Researcher: The target is the secretion system C-terminal sorting domain-containing protein from Sphingobacteriales bacterium UPWRP_1.

Target sequence: MGNIQNPVTFYNALGIYTVTLTVTDANGCVRTGTRTLEVVSNIGIDNAQNSSLLNIAPNPSKGLFNISYPFSDNRQVTLRVFDAVGKEVYFNRQDVSGGYNHALNLEGNPTGIYFVTLSAGSDMITRKVILN

Starting binder: GPLPFSKEDEKKTKKIVLKYVKENADKLKVPPKSRASMSDEDVVLLFSFYSPDNEGKKGIPIIIFEAVKISENTVKLTIYYGGKEEEKIVKLN

Modeller: Every structure and every effect on binding here is computed, not measured.

Researcher: Would V17F, A25V and P61M together make the binder better?

Modeller: Probably not; it looks far worse, with no reliable bound structure. In the starting design, our baseline, binder Val17 rests on target Ile45, while Ala25 and Pro61 contribute little contact. Phenylalanine may crowd Ile45, but the three effects cannot be separated.

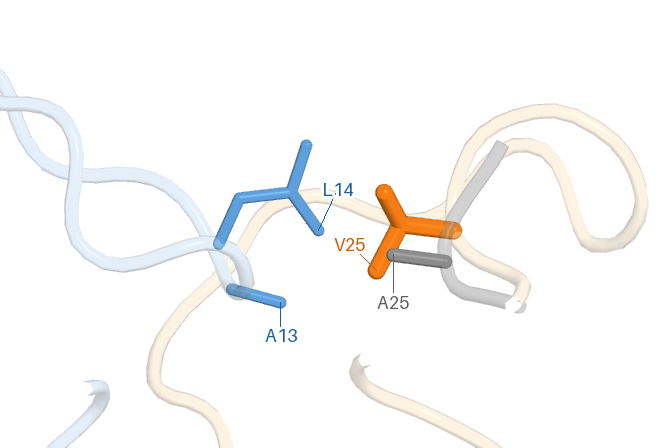
A25V near target Ala13 and Leu14, overlaid on the earlier pose, with the old side chain gray, the new one orange and target residues blue. In every panel, a dashed line is a polar contact in that particular model; a bond that most other predictions lack is treated as absent in the text.

Researcher: Claim: the K14P, Y50W, P61L variant binds better than the baseline. Agree or disagree?

Modeller: Disagree; predicted binding is far worse, again without a dependable pose. Binder Lys14 lies against target Ile45 and hydrogen-bonds to Asn47, and proline could disrupt its helix. Tryptophan also adds bulk where Tyr50 meets target Arg80 and Met124. No single cause is isolated.

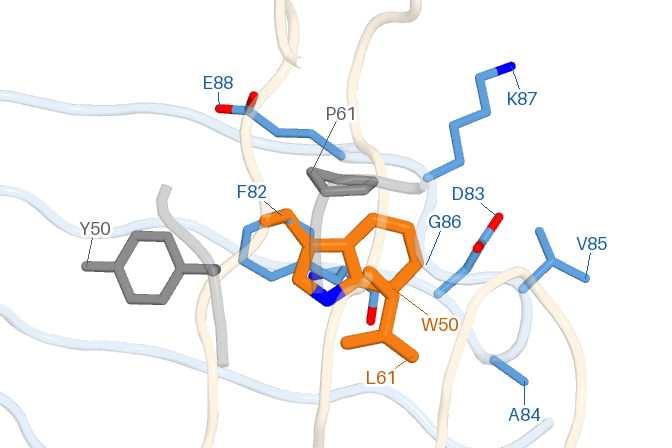
Y50W and P61L overlaid on the earlier pose, with target residues Phe82 to Glu88.

Researcher: Could you say whether the binder attaches better after S37K?

Modeller: No, it is predicted to attach far less well, and no convincing complex forms. Ser37, in the binder's first strand, touches target Met124 and hydrogen-bonds to its backbone. A long, charged lysine probably cannot fit where the small hydroxyl sits.

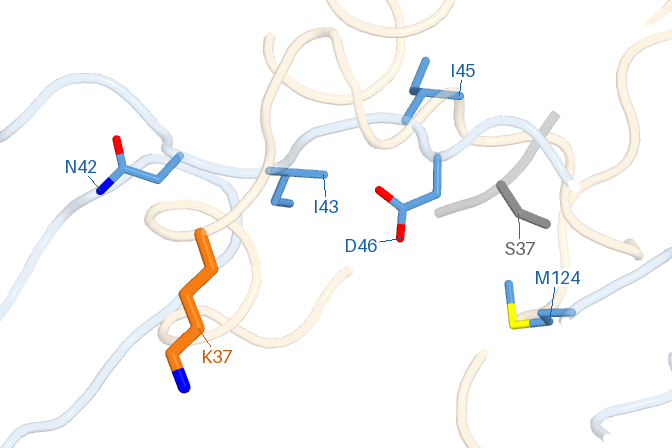
S37K overlaid on the earlier pose, with target Ile45, Asp46 and Met124.

Researcher: Would Y50Q improve the binder?

Modeller: Probably, yes, and by a large margin. Tyr50, in the second strand, leans on target Arg80 and Met124 and hydrogen-bonds to Ser119. Glutamine still touches Arg80 and Met124, reaches Phe82, and hydrogen-bonds to Arg80 and Thr117. A slim, flexible amide seems to suit this partly polar surface better than a rigid ring. This variant becomes the baseline.

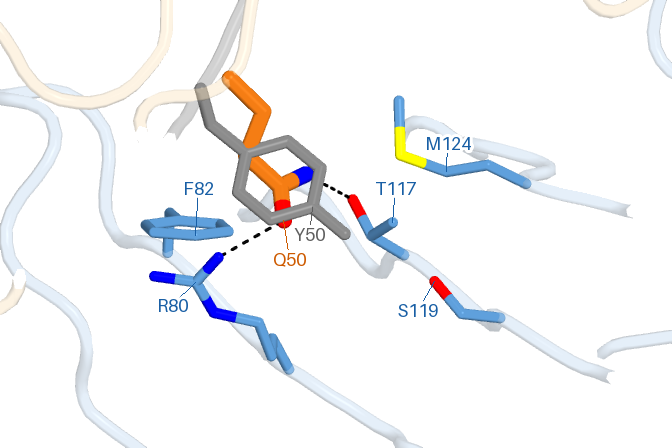
Y50Q with target Arg80, Phe82, Thr117, Ser119 and Met124.

Researcher: Claim: the S39F variant beats the baseline. Agree or disagree?

Modeller: Disagree; the predicted loss is large. Ser39, in the first strand, touches target Ile125 and hydrogen-bonds to the Thr126 backbone. Phenylalanine spreads over target Ala48, Ser51, Ile125 and Thr126, but lacks that bond. The binder shifts, losing the links from Ser37 to target Met124 and from Ser48 to target Thr126. Here the ring apparently displaces useful neighbours.

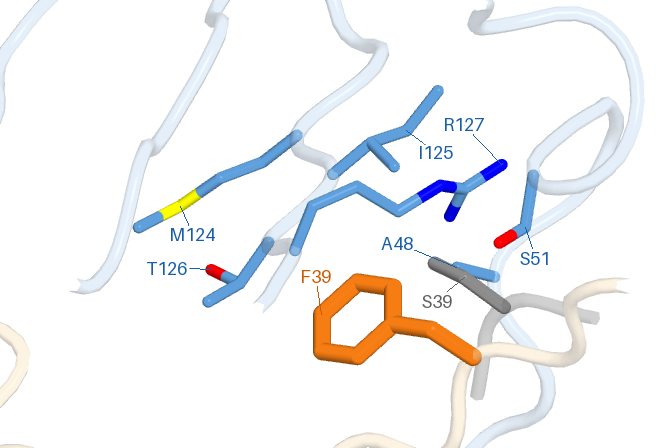
S39F with target Ala48, Ser51, Ile125 and Thr126.

Researcher: Does the binder attach better with S39F and I64Y together?

Modeller: No, it attaches less well in the prediction, though the loss is smaller than with S39F alone. Ile64, in the third strand, rests on target Phe115. Tyrosine extends that contact to Thr126, Arg127 and Lys128 and hydrogen-bonds to the Lys128 backbone, which may partly compensate. The binder still shifts, and Ser37 still leaves target Met124.

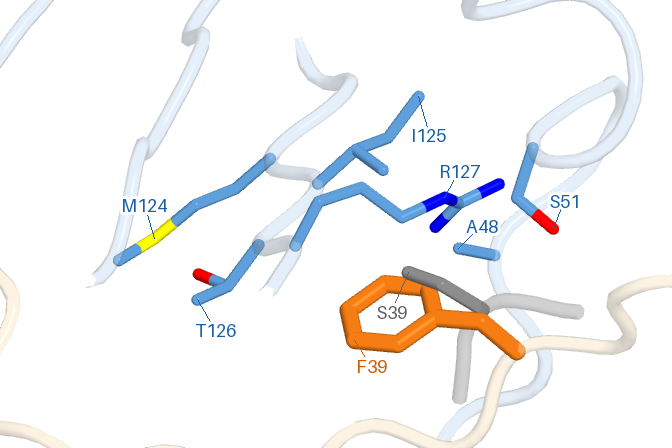
S39F in the double variant, with target Ser51, Ile125 and Thr126.

Researcher: Would I60P with I64Y make the binder better?

Modeller: Probably not; it looks far worse. Ile60, in a binder loop, has no consistent contact, and proline only grazes target Gly86. Tyr64 covers target Phe115 and Thr126, without a bond to Lys128. Meanwhile Gln50 leaves target Phe82 and Ser48 stops resting on target Thr126. Either substitution could be responsible.

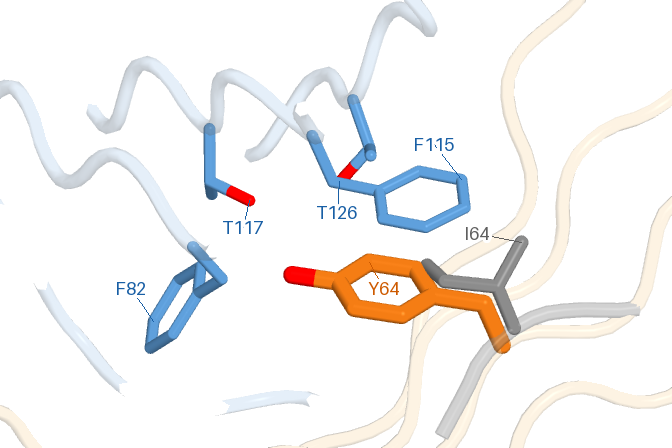
I64Y with target Phe115 and Thr126.

Researcher: Claim: the S39F, I60P, I63A variant binds better than the baseline. Agree or disagree?

Modeller: Agree, it is predicted to bind better and becomes the baseline. The binder repositions, with Phe39 covering target Ala48, Ser51 and Met124 through Thr126, and Pro60 settling on target Phe82 and Gly86. Position 63 has no steady contact before or after. Binder Val21 also gains target Ile43, and Pro32 pairs backbones with target Asn42. Since S39F alone is unfavorable, the gain seems to depend on the combination.

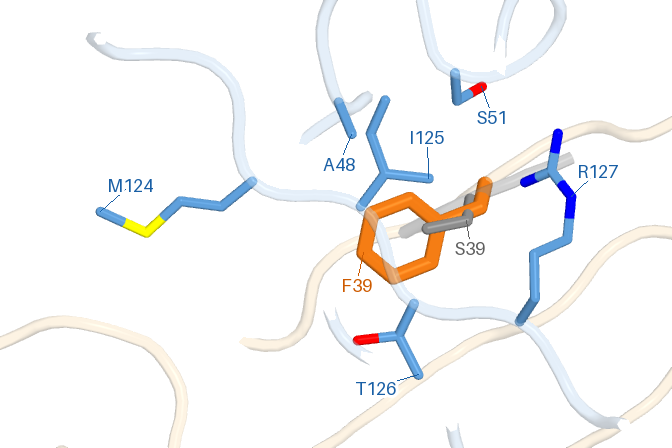
S39F in the triple variant, with target Ala48, Ser51, Met124, Ile125 and Thr126.

Researcher: Could you say whether D26E with I64Y strengthens attachment?

Modeller: No, the modelled attachment is much weaker. Asp26, in the binder's helix, only brushes target Ala13, and glutamate finds no steady partner. Tyr64 reaches beyond target Phe115 to Thr126 and Lys128, bonding to the latter's backbone, but Leu46 loses target Thr126 and Phe39 loses target Met124. The tyrosine may compete with its neighbours, although D26E could also matter.

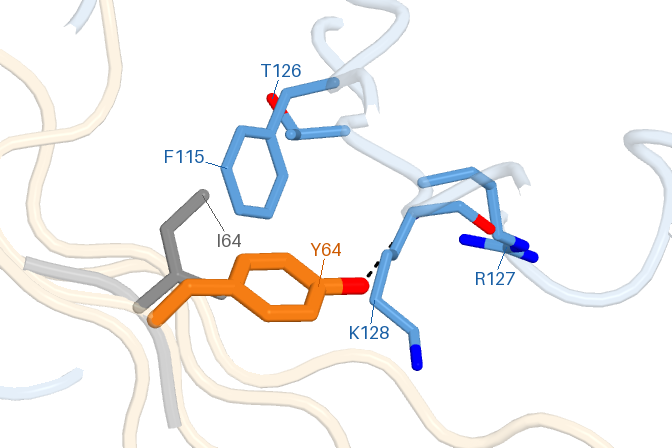
I64Y with target Phe115, Thr126 and Lys128.

Researcher: Would K22I, F39A and P60A make a better binder?

Modeller: Probably not; it looks far worse. Ala39 merely skims the surface that phenylalanine covers, and Ala60 keeps target Phe82 but loses Gly86. In the helix, Ile22 trades faint contacts around target Leu14 for Gly15 and Ile16, while Val17 and Leu18 lose contacts along target Ile43 to Ile45. Reduced hydrophobic packing is a plausible cause, with no one substitution singled out.

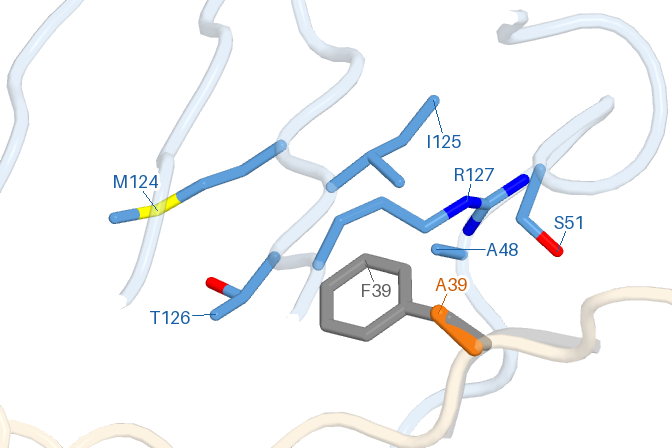
F39A with target Ser51, Ile125, Thr126 and Arg127.

Researcher: Claim: the F39M, D40Y variant outdoes the baseline. Agree or disagree?

Modeller: Agree, predicted binding is better, and both substitutions carry forward. Methionine keeps phenylalanine's contacts with target Ala48, Ser51, Ile125 and Thr126, giving up Met124; its flexibility may ease the fit. Tyr40 loses aspartate's side-chain bond to target Ser51 but keeps the backbone one and adds a backbone bond to target Arg127. The credit cannot be divided between them.

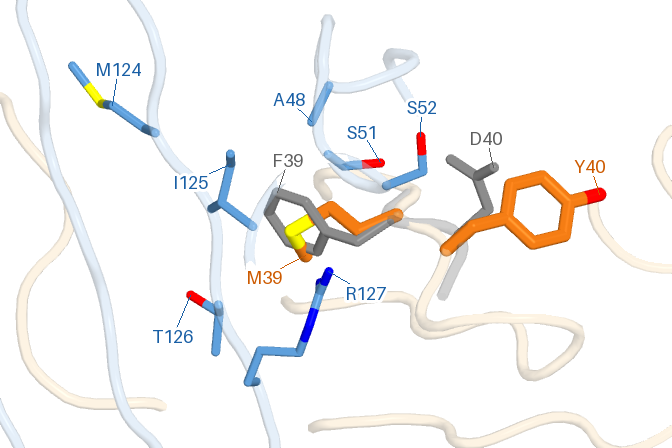
F39M and D40Y with target Ala48, Ser51, Ile125, Thr126 and Arg127.

Researcher: Does the binder attach better after V17R?

Modeller: No, it is expected to attach far less well, with no trustworthy pose. Val17 presses from the helix onto target Ile45. Arginine brings bulk and charge to that nonpolar contact. Together with the earlier variant containing V17F, this suggests the position needs a compact hydrophobic side chain.

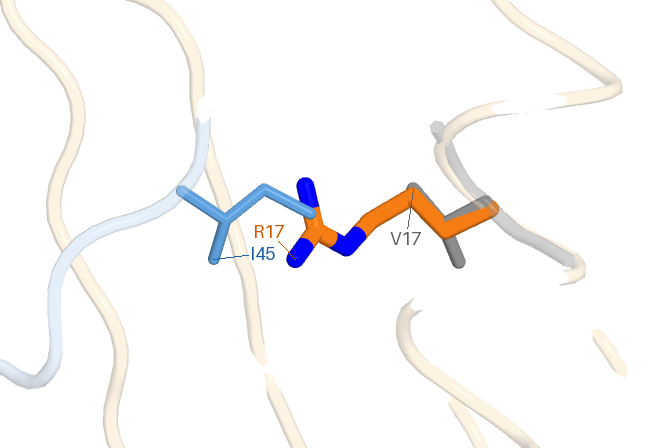
V17R overlaid on the earlier pose, with target Ile45.

Researcher: Would K14R with D53N improve the binder?

Modeller: Probably not; it looks worse. Arg14 keeps lysine's packing against target Ile45 and adds hydrogen bonds to that residue's backbone and to Asn47. However, Asp53, in a binder loop, forms a salt bridge with target Arg80, which neutral asparagine scarcely reaches. Losing that charge pair may outweigh the new bonds, though neither substitution appears alone.

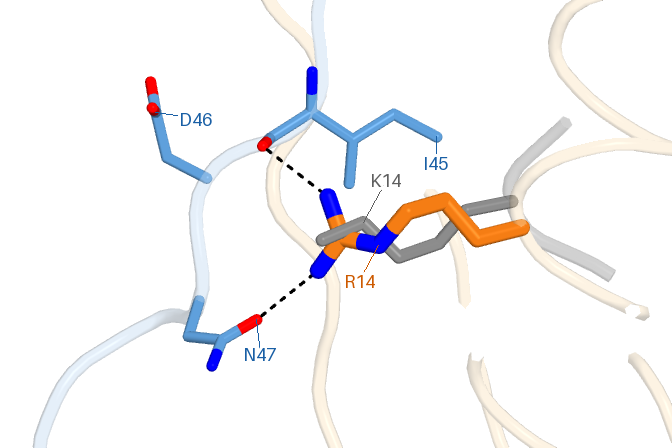
K14R with target Ile45, Asp46 and Asn47.

Researcher: Claim: the K14F, G83F variant binds better than the baseline. Agree or disagree?

Modeller: Disagree; the prediction is far worse and yields no credible complex. Phenylalanine replaces the flexible Lys14 against target Ile45. It also replaces loop residue Gly83, whose backbone hydrogen-bonds to that of target Ala84, possibly in a shape that favors glycine. Either ring could obstruct binding.

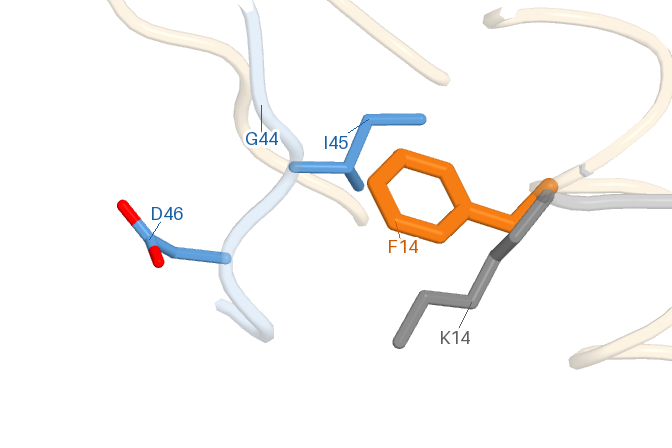
K14F overlaid on the earlier pose, with target Gly44, Ile45 and Asp46.

Researcher: Could you say whether K22E makes the binder attach better?

Modeller: No, it is predicted to attach about as before, so the baseline stays. Lys22 touches target Leu14, whereas glutamate touches target Ser41. Neither forms a salt bridge with the target, which may explain why reversing the charge matters little.

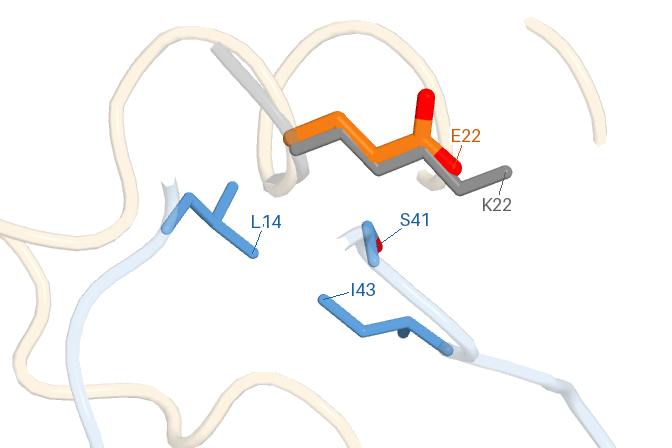
K22E with target Leu14, Ser41 and Ile43.

Researcher: Would K14Y make the binder better?

Modeller: Probably not; it looks far worse, and no stable placement emerges. This single substitution shows that an aromatic ring here is enough to disrupt the predicted complex. Lysine and arginine both lay a slender chain along target Ile45, where a ring probably lacks room.

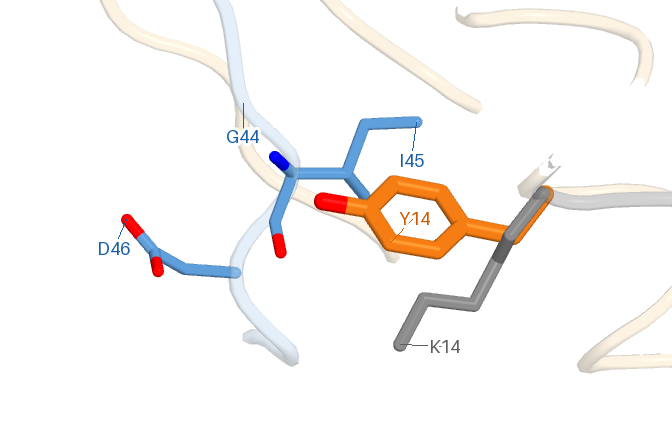
K14Y overlaid on the earlier pose, with target Gly44, Ile45 and Asp46.

Researcher: Claim: the D53Y, G59P variant binds better than the baseline. Agree or disagree?

Modeller: Disagree; computed binding is far worse. Tyr53 gives up the salt bridge with target Arg80 to lie on Phe91 and Arg93. Pro59, like glycine, only grazes the target, but may stiffen the loop. The binder shifts, pulling Val17 and Leu18 off target Ile45 and Ile43. Both Asp53 replacements accompany losses, suggesting its charge matters, though each has a companion substitution.

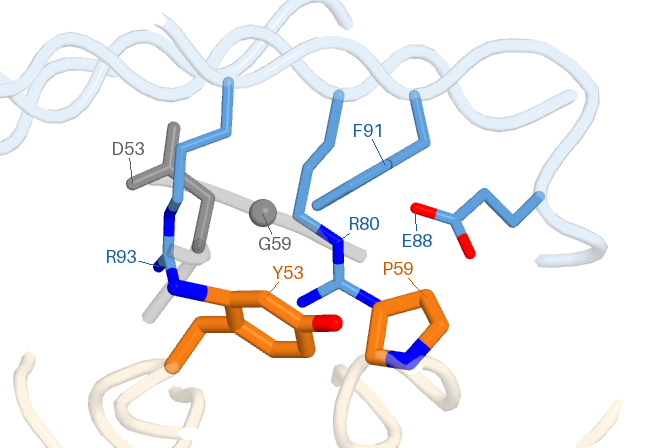
D53Y and G59P with target Arg80, Glu88, Phe91 and Arg93, with the old binder overlaid on the new pose.

Researcher: Which design is best overall?

Modeller: The one carrying S39M, D40Y, Y50Q, I60P and I63A. It has a confidently modelled interface and is predicted to bind far better than the start.

Final binder: GPLPFSKEDEKKTKKIVLKYVKENADKLKVPPKSRASMMYEDVVLLFSFQSPDNEGKKGPPIAIFEAVKISENTVKLTIYYGGKEEEKIVKLN

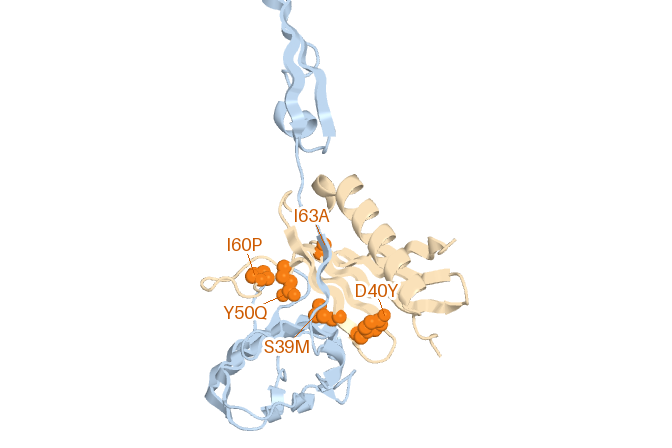
The whole final complex, with the target pale blue, the binder pale orange and side chains that differ from the start as orange spheres.

Researcher: What does this target want from a binder?

Modeller: The predictions favor a binder that grips the target's Asn42 to Ala48 stretch, using backbone bonds from Pro32, Ser34, Ala36 and Met38, and helix packing from Val17, Leu18 and Val21. Binder position 14 appears to need a slender chain, 17 a compact hydrophobic one, and 37 a small one.

Along the target's sheet, they favor polar glutamine at 50 near Thr117, the clearest single gain. In combination, they favor methionine at 39 against Ile125 and Thr126, tyrosine at 40, and proline at 60 on Phe82. Binder Ile64 and Tyr80 cover target Phe115, while acidic Asp53, Glu55 and Glu66 pair with target Arg80, Arg93 and Lys128.

The predictions argue against rings at 14, arginine at 17, lysine at 37 and, less directly, removing Asp53's charge. Extra contacts from a large ring at 39 or 64 are no guarantee of improvement, since they can come at their neighbours' expense.